Antibody Fv design against a nuclear transport factor 2 family protein

This site poses a problem of charge and shape. Lysines and arginines, spread over helices, strands and loops, lie among acidic groups and a few nonpolar side chains, and a binder has to make up for the water it strips from them. The target is a nuclear transport factor 2 family protein from Methanocorpusculaceae, and the binder is an antibody Fv. The structures and outcomes described here are model predictions, untested by experiment.

Target sequence: MMKPPVQSEEEISKTLLSLLDAYETADIVGIQRYMSRDVDIHVHELNLRGCAAFFKIYHPEKITLSDFSVKTLGDVGWGYGTITRKNSVMHFSTVFKKKRNHEWKMVHLHLSDACL

Starting Fv: VH: EVQLVESGGGLVQPGGSLRLSCAASEINISDGYMRWVRQAPGKGLEWVSDISSGGTTNYADSVKGRFSISRDNSKNTMYLQMSDLRAEDTAVYYCARDYGPSNGLMAVWGQGTTVTVSS VL: DIQMTQSPASLSASVGDRVTISCQASQDIDYDLNWYQHKPGRAPKLLIFDADYLMTGVPSRFSGSGSGTHFTLTISSLQPEDIATYYCLQVDDTPFTFGGGTKVEIK

This is the structural model for those sequences.
Amino acid sequence: MMKPPVQSEEEISKTLLSLLDAYETADIVGIQRYMSRDVDIHVHELNLRGCAAFFKIYHPEKITLSDFSVKTLGDVGWGYGTITRKNSVMHFSTVFKKKRNHEWKMVHLHLSDACL
Amino acid sequence: EVQLVESGGGLVQPGGSLRLSCAASEINISDGYMRWVRQAPGKGLEWVSDISSGGTTNYADSVKGRFSISRDNSKNTMYLQMSDLRAEDTAVYYCARDYGPSNGLMAVWGQGTTVTVSS
Amino acid sequence: DIQMTQSPASLSASVGDRVTISCQASQDIDYDLNWYQHKPGRAPKLLIFDADYLMTGVPSRFSGSGSGTHFTLTISSLQPEDIATYYCLQVDDTPFTFGGGTKVEIK
Repeated sequence: MMKPPVQSEEEISKTLLSLLDAYETADIVGIQRYMSRDVDIHVHELNLRGCAAFFKIYHPEKITLSDFSVKTLGDVGWGYGTITRKNSVMHFSTVFKKKRNHEWKMVHLHLSDACL
Repeated sequence: EVQLVESGGGLVQPGGSLRLSCAASEINISDGYMRWVRQAPGKGLEWVSDISSGGTTNYADSVKGRFSISRDNSKNTMYLQMSDLRAEDTAVYYCARDYGPSNGLMAVWGQGTTVTVSS
Repeated sequence: DIQMTQSPASLSASVGDRVTISCQASQDIDYDLNWYQHKPGRAPKLLIFDADYLMTGVPSRFSGSGSGTHFTLTISSLQPEDIATYYCLQVDDTPFTFGGGTKVEIK
């Protein structure tokens, strides 16, 4: 029998999938809720500090999650995976932090190109 | 359209029992927090109880041991079983659904159902 | 439990006035403060979350500010449809607790 997923890992995965759906559908409230106010996002040469900086360049698009693996220790979760955007495949790593109210928020995202 | 509809309110004597229902449409009640919030006449809003996506229940101290929250996923309906009702339980009872997997962002509310506990 | 103190308990203002409502938390709650509008005979409506993020469809005359222990809700130009009781709700730690409410009326 396969080990069941840890509850915190399932919670983070659900949050990430919800964030990707919010991203695709221009659900600004969802994006604001699933990302930390102080999130750091790194994509190639871009370094975005905070949700405000992110929203200055944001455009909705479909993002498909292929692989995602996550581990947790206390109130910190870290993971990695692969996403597909229109014409590119990217690898990512991410960090989530659990708030006192037990809600997970993304605090860090790093995206890099994958070789095809 | 996402909707929550409460029902089951009414007039009941002290010590009586009542079951409230909250039927949801176009949203799955098992995918996030569902909550009961009440407002007594002339008073503010008071959180009463909630149930998480995983089925964990919580209660305000004022109702613990007398109220029981539950859900039936096949009917997409949440319930509040109220027992040993007291005059101070008189209120409009609202159900609410949190936004996605969030905790505390009560974004969708029903119109409420009135419970009156009186001799 | 975290206590939330709202002030004033009620206020009257003219159409077009700037209205400010305060909410004080008994401990540091970071930005974990939501604002609700409750009109008589209607469901409560979420206006602002995480201190200053505006919900979709909420008029831009509403704004929130603050962090830590002191928060405000501002209506920049009061309209007749803004007659309601406004509640803050802390969502930093369970049990989540509402402020006592501020009833807003038109003179």

Numbering is sequential along each chain, and binder residues are marked heavy or light. Each design is made from and compared with the reference, the best design so far, which begins as the starting Fv.

Introduced into the binder, light F49L gives a predicted affinity that is severely compromised. In the reference, this framework phenylalanine rests against V29, Q32 and R33 of a target helix. The leucine variant yields no reliable bound structure, so its contacts are unknown. A flat ring may cover this patch in a way that a smaller, branched side chain cannot.

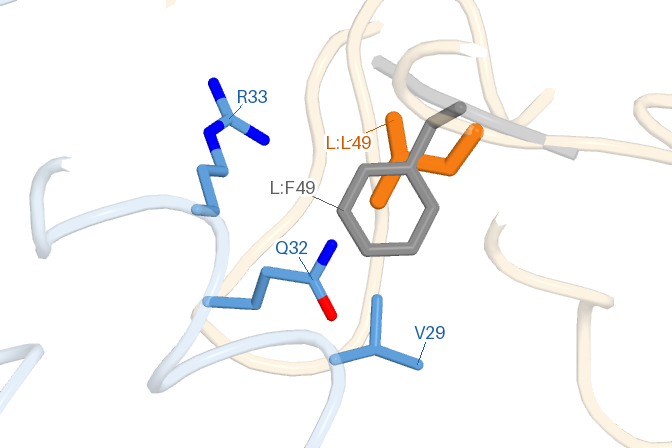
Light F49L beside target V29, Q32 and R33, with the old side chain in gray, the new one in orange and target residues in blue. The close-ups each come from a single predicted structure, whose polar contacts are dashed; a bond that most other predictions lack is treated as absent in the text.

With light D92H in place, the binder is predicted to match the reference. This CDR-L3 position loses its salt bridge to target R100, but histidine still lies against that arginine and keeps the backbone hydrogen bond to target N101. Neighboring light D93 picks up a salt bridge to R100, which probably compensates. The reference is unchanged.

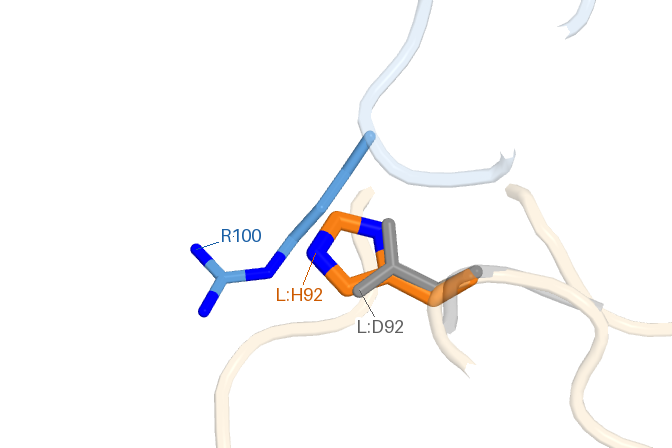
Light D92H next to target R100.

Here is the call for heavy L105A/light Y53K: predicted binding is sharply down. Heavy L105, in CDR-H3, normally leans on target R33, while light Y53, in CDR-L2, covers target Q32 and R37. The variant cannot be placed on the target with confidence. Alanine removes nonpolar surface and lysine brings positive charge toward an arginine, so either could be responsible.

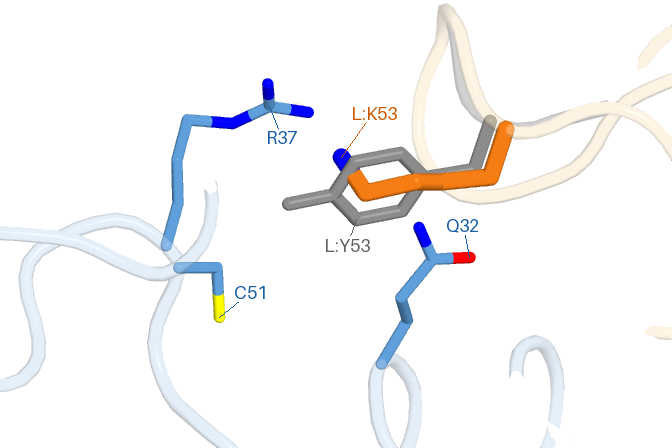
The light Y53K mutation with target Q32, R37 and C51.

Now, when it comes to light V91T, modelled binding to the target gets better. Both residues make the same backbone hydrogen bond from CDR-L3 to target N101, so the contacts do not explain the gain. Threonine keeps valine's branched shape and swaps a methyl for a hydroxyl, which may suit the polar surroundings. This design becomes the reference.

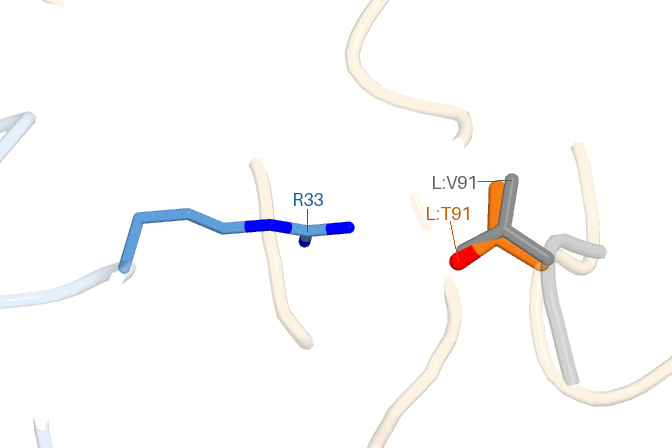
Light V91T, shown with target R33.

The light Y53V variant is expected to bind the target far less tightly than the reference. Valine still touches target Q32 but no longer reaches R37. Elsewhere, heavy P101 loses target K14, while heavy Y99 and heavy N103 gain contact with target G30 and E103, respectively. The tyrosine ring seems to be needed to span Q32 and R37, which would also fit the earlier result involving lysine.

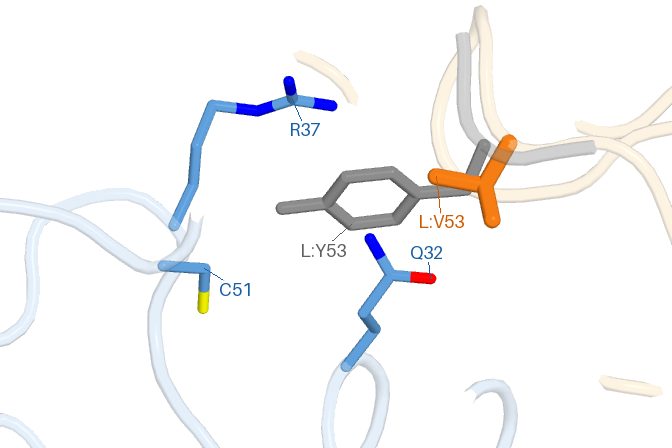
Light Y53V with target Q32, R37 and C51.

Introduced into CDR-H2, heavy S53D gives a computed affinity that is conserved. Serine only grazes target K14, whereas aspartate forms a salt bridge with it. The new attraction may just repay the cost of taking both charges out of water. The mutation is not kept.

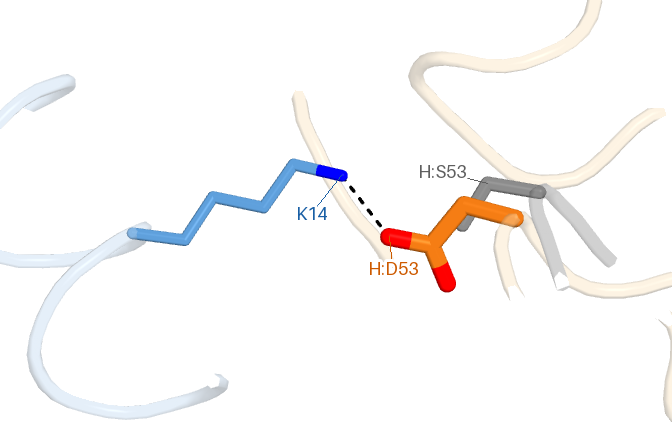
Heavy S53D beside target K14.

With light T56I in place, the modelled binder appears to underperform the reference by a wide margin. Threonine, in CDR-L2, hardly meets target V29, and isoleucine settles against it. However, heavy P101 loses target K14 and light Y53 loses target R37. Extra bulk here may shift the binder enough to spoil more valuable contacts.

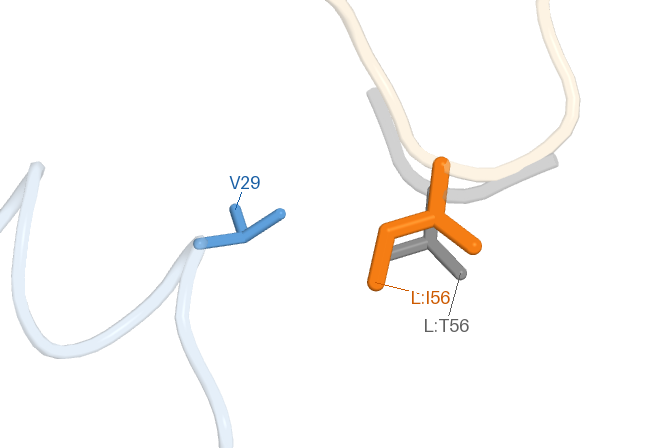
Light T56I beside target V29.

For light Y31R, the prediction is that binding is flat. Arginine lies along target R37 as the CDR-L1 tyrosine does, though it now brings like charges together. The retained contact may offset the repulsion, and light D52, which pairs with R37, may soften it. Tyrosine stays.

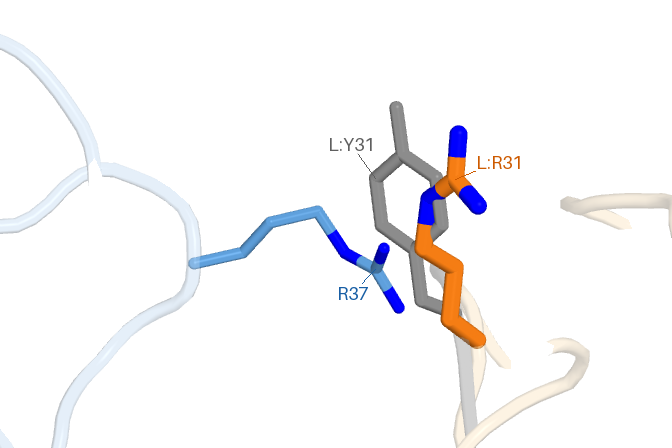
Light Y31R next to target R37.

When it comes to heavy S52Y/Y99R, predicted binding gets better. In CDR-H3, arginine replaces the tyrosine's hydrogen bond to target D27 with a salt bridge and keeps contact with target V29. In CDR-H2, the new tyrosine just reaches target E11, where serine has no steady partner. Heavy D31 also gains a salt bridge to target K14, while heavy N103 loses its hydrogen bonding to target N101. Pairing with D27 is a plausible contributor, but neither mutation is tested alone. Both enter the reference.

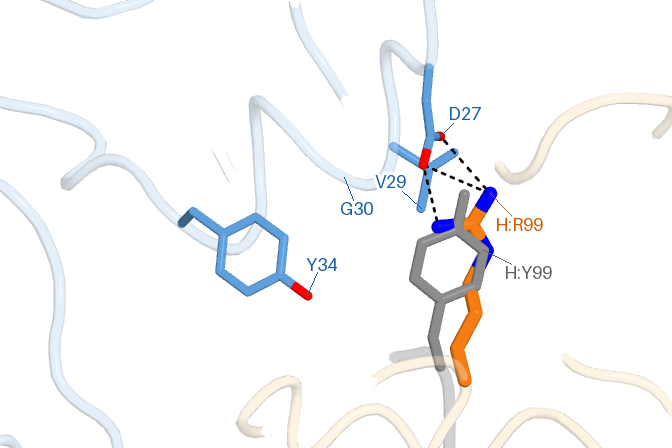
The heavy Y99R mutation with target D27, V29, G30 and Y34.

The light D93W variant is computed to bind much less tightly than the reference. Tryptophan contacts target R100 as aspartate does, but the salt bridge between heavy D31 and target K14 disappears. The change removes a negative charge beside a basic loop and adds a large ring, and either may unsettle the fit.

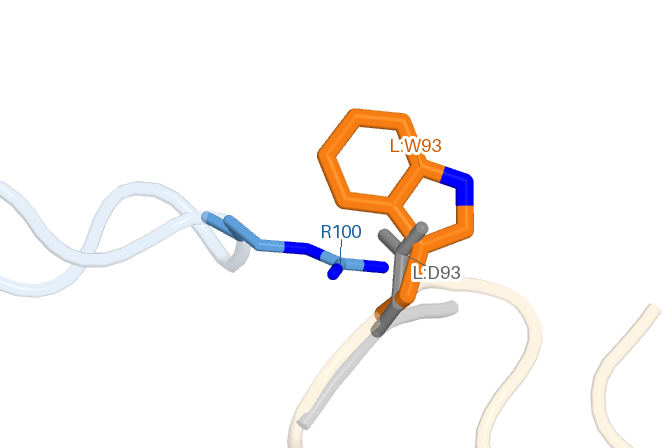
Light D93W against target R100.

Introduced into the binder, light T91N leaves the predicted affinity conserved. The backbone hydrogen bond to target N101 persists. Since asparagine matches threonine, which improves on valine, modest size and polarity seem to matter more here than branching. Threonine remains in the reference.

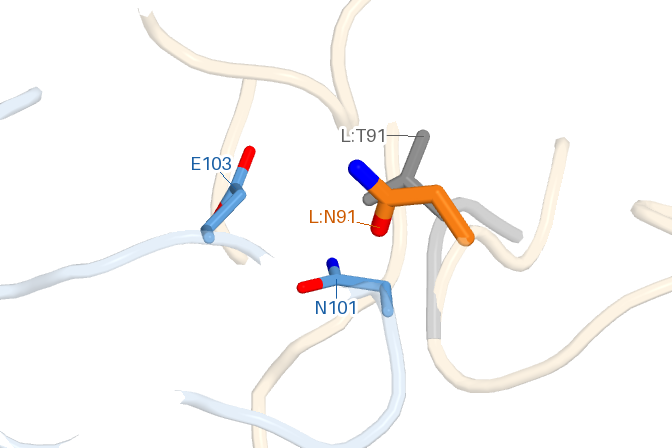
Light T91N with target N101 and E103.

With heavy G104R/light T56Y in place, the binder is expected to underperform the reference. Both original residues make only glancing contact. The CDR-H3 arginine now lies against target R33 and E103, hydrogen bonds to both and forms a salt bridge with E103, but sits close to the like charge of target K105. The tyrosine touches target V29 and hydrogen bonds to D27 and the backbone of I28 and V29. Meanwhile, light F49 loses target R33. Repulsion or crowding may outweigh the new bonds, though the cost cannot be assigned to either mutation.

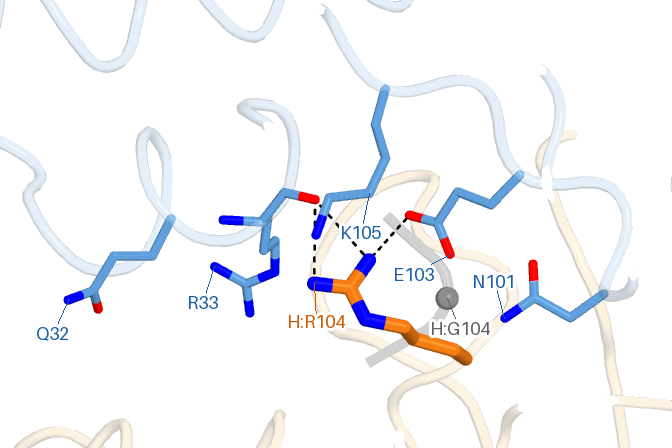
The heavy G104R mutation among target Q32, R33, N101, E103 and K105.

Here is the call for heavy L105Y: modelled binding is steeply down. Tyrosine keeps leucine's contact with target R33 and extends to hydrogen bond with target E103 and K105. The contacts alone do not explain the loss. Possibly the ring fits poorly, or buries charged groups that are better left in water. Together with the alanine-containing design, this suggests that leucine is about the size the space accepts.

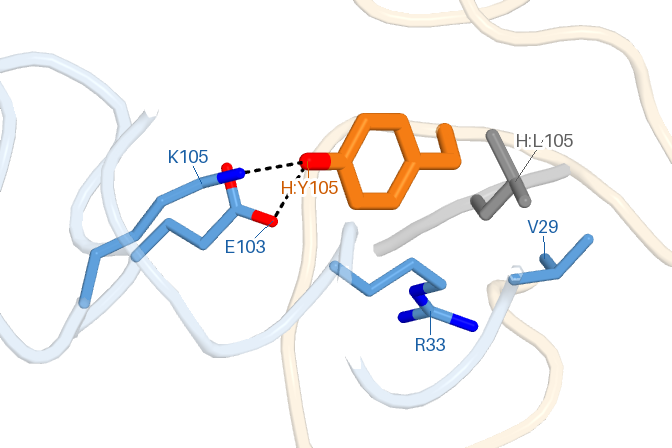
Heavy L105Y with target V29, R33, E103 and K105.

Now, with light Y31F, predicted binding stays where it was. Phenylalanine preserves the contact with target R37, so the hydroxyl looks dispensable. As arginine also serves, the position seems to accept various large side chains able to lie along R37. The reference keeps its tyrosine.

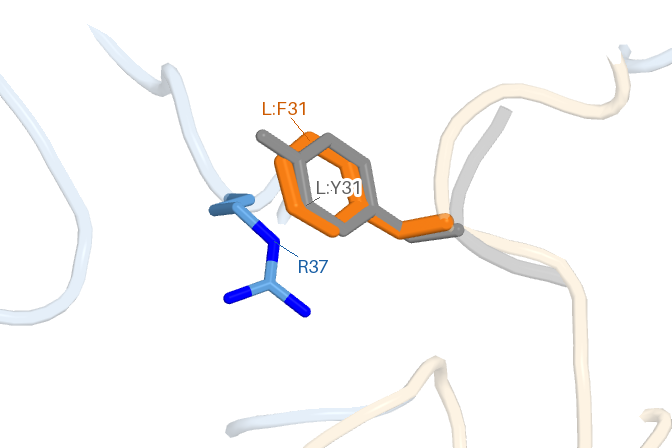
Light Y31F beside target R37.

The heavy R99L/P101L variant is predicted to bind far less tightly than the reference. Heavy L99 gives up the salt bridge to target D27 and the contact with V29, touching R33 instead. Heavy L101 retains proline's contact with target K14 and its backbone hydrogen bond to Y34. Heavy N103 gains hydrogen bonds to target N101 and E103, but light F49 loses R33. The missing charge pair and the loss of proline's rigidity in CDR-H3 are both possible causes, and this design does not separate them.

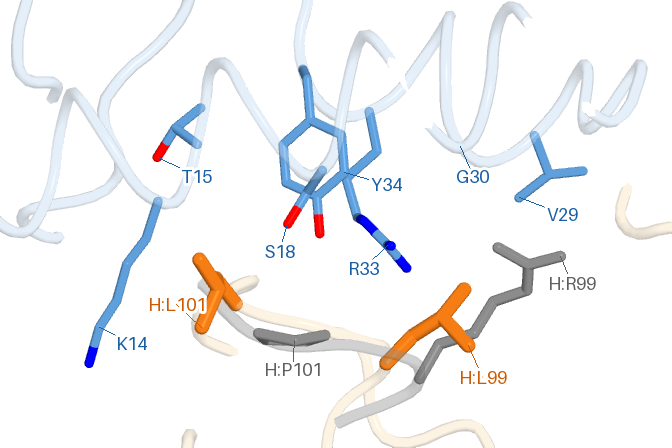
Heavy R99L/P101L with target K14, T15, S18, V29, G30, R33 and Y34.

Introduced into CDR-H3, heavy G100S gives a modelled affinity that is compromised. Glycine brushes target Y34, and serine brushes both Y34 and R33 without gaining a firm interaction. The contacts say little about the loss, but the loop may need a backbone shape that glycine adopts more easily.

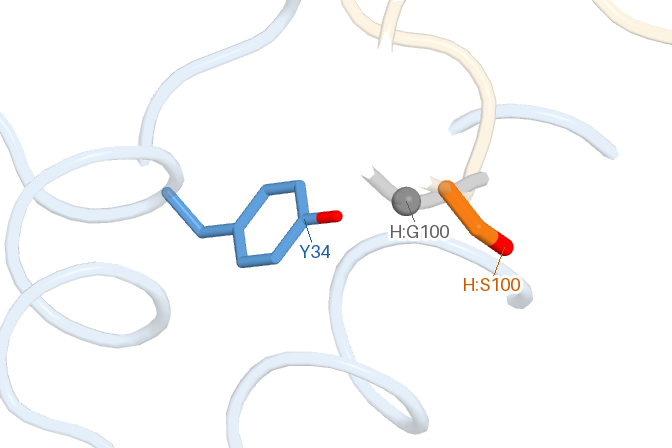
Heavy G100S near target Y34.

With heavy S102G in place, the binder is predicted to outbind the reference. Serine skims target K14, T15 and Y34, whereas glycine lies lightly against target R33 and E103. Heavy N103 regains a hydrogen bond to the backbone of target N101, and heavy L105 reaches target V29, although heavy D98 comes near the like charge of target E103. Glycine probably lets CDR-H3 settle into a better fit. This design becomes the reference.

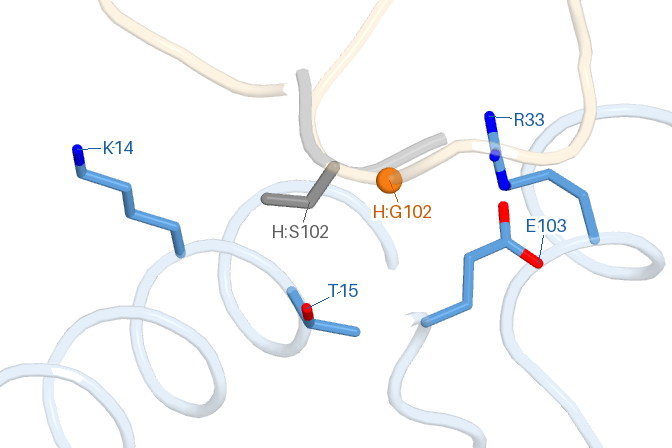
Heavy S102G with target K14, T15, R33 and E103.

The best design overall carries heavy S52Y/Y99R/S102G and light V91T. It is predicted to bind far better than the starting Fv, and its interface is modelled with confidence. In that model, heavy Y52 hydrogen bonds to target E11, and heavy D98 forms a salt bridge with target R33.

Final Fv: VH: EVQLVESGGGLVQPGGSLRLSCAASEINISDGYMRWVRQAPGKGLEWVSDIYSGGTTNYADSVKGRFSISRDNSKNTMYLQMSDLRAEDTAVYYCARDRGPGNGLMAVWGQGTTVTVSS VL: DIQMTQSPASLSASVGDRVTISCQASQDIDYDLNWYQHKPGRAPKLLIFDADYLMTGVPSRFSGSGSGTHFTLTISSLQPEDIATYYCLQTDDTPFTFGGGTKVEIK

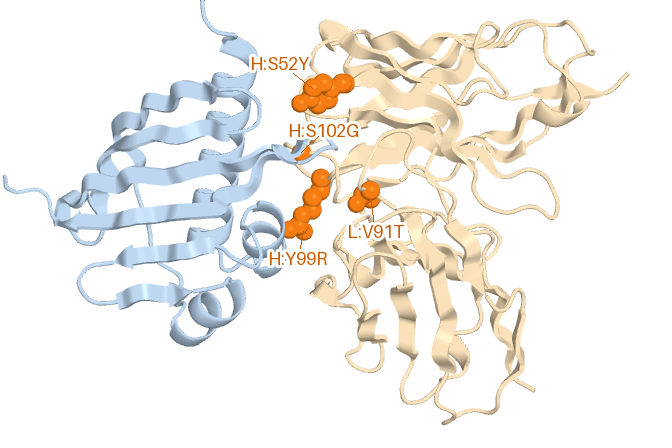
The whole final complex, with the target in pale blue, the binder in pale orange and the side chains that differ from the start as orange spheres.

For this target, the predictions favor aromatic rings at light 49 and 53, covering target V29, Q32, R33 and R37, with leucine at heavy 105 against V29 and R33. Around that patch they favor complementary charges: heavy R99 facing target D27, heavy D31 facing K14, and light D32, D50, D52 and D93 facing K99, K105, R37 and R100, respectively. Most of those pairs are not tested individually, and support for heavy R99 and Y52 comes only from combined mutations.

In CDR-H3, the preferred residues are glycine at heavy 100 and 102, with less direct support for heavy P101 and G104. Light 91 favors a small polar side chain, its backbone bonded to target N101, while light 31, light 92 and heavy 53 tolerate the substitutions tried. The predictions argue against shrinking the light 49 and 53 aromatics, and against adding bulk at light 56, light 93 or heavy 105, even when it creates new contacts.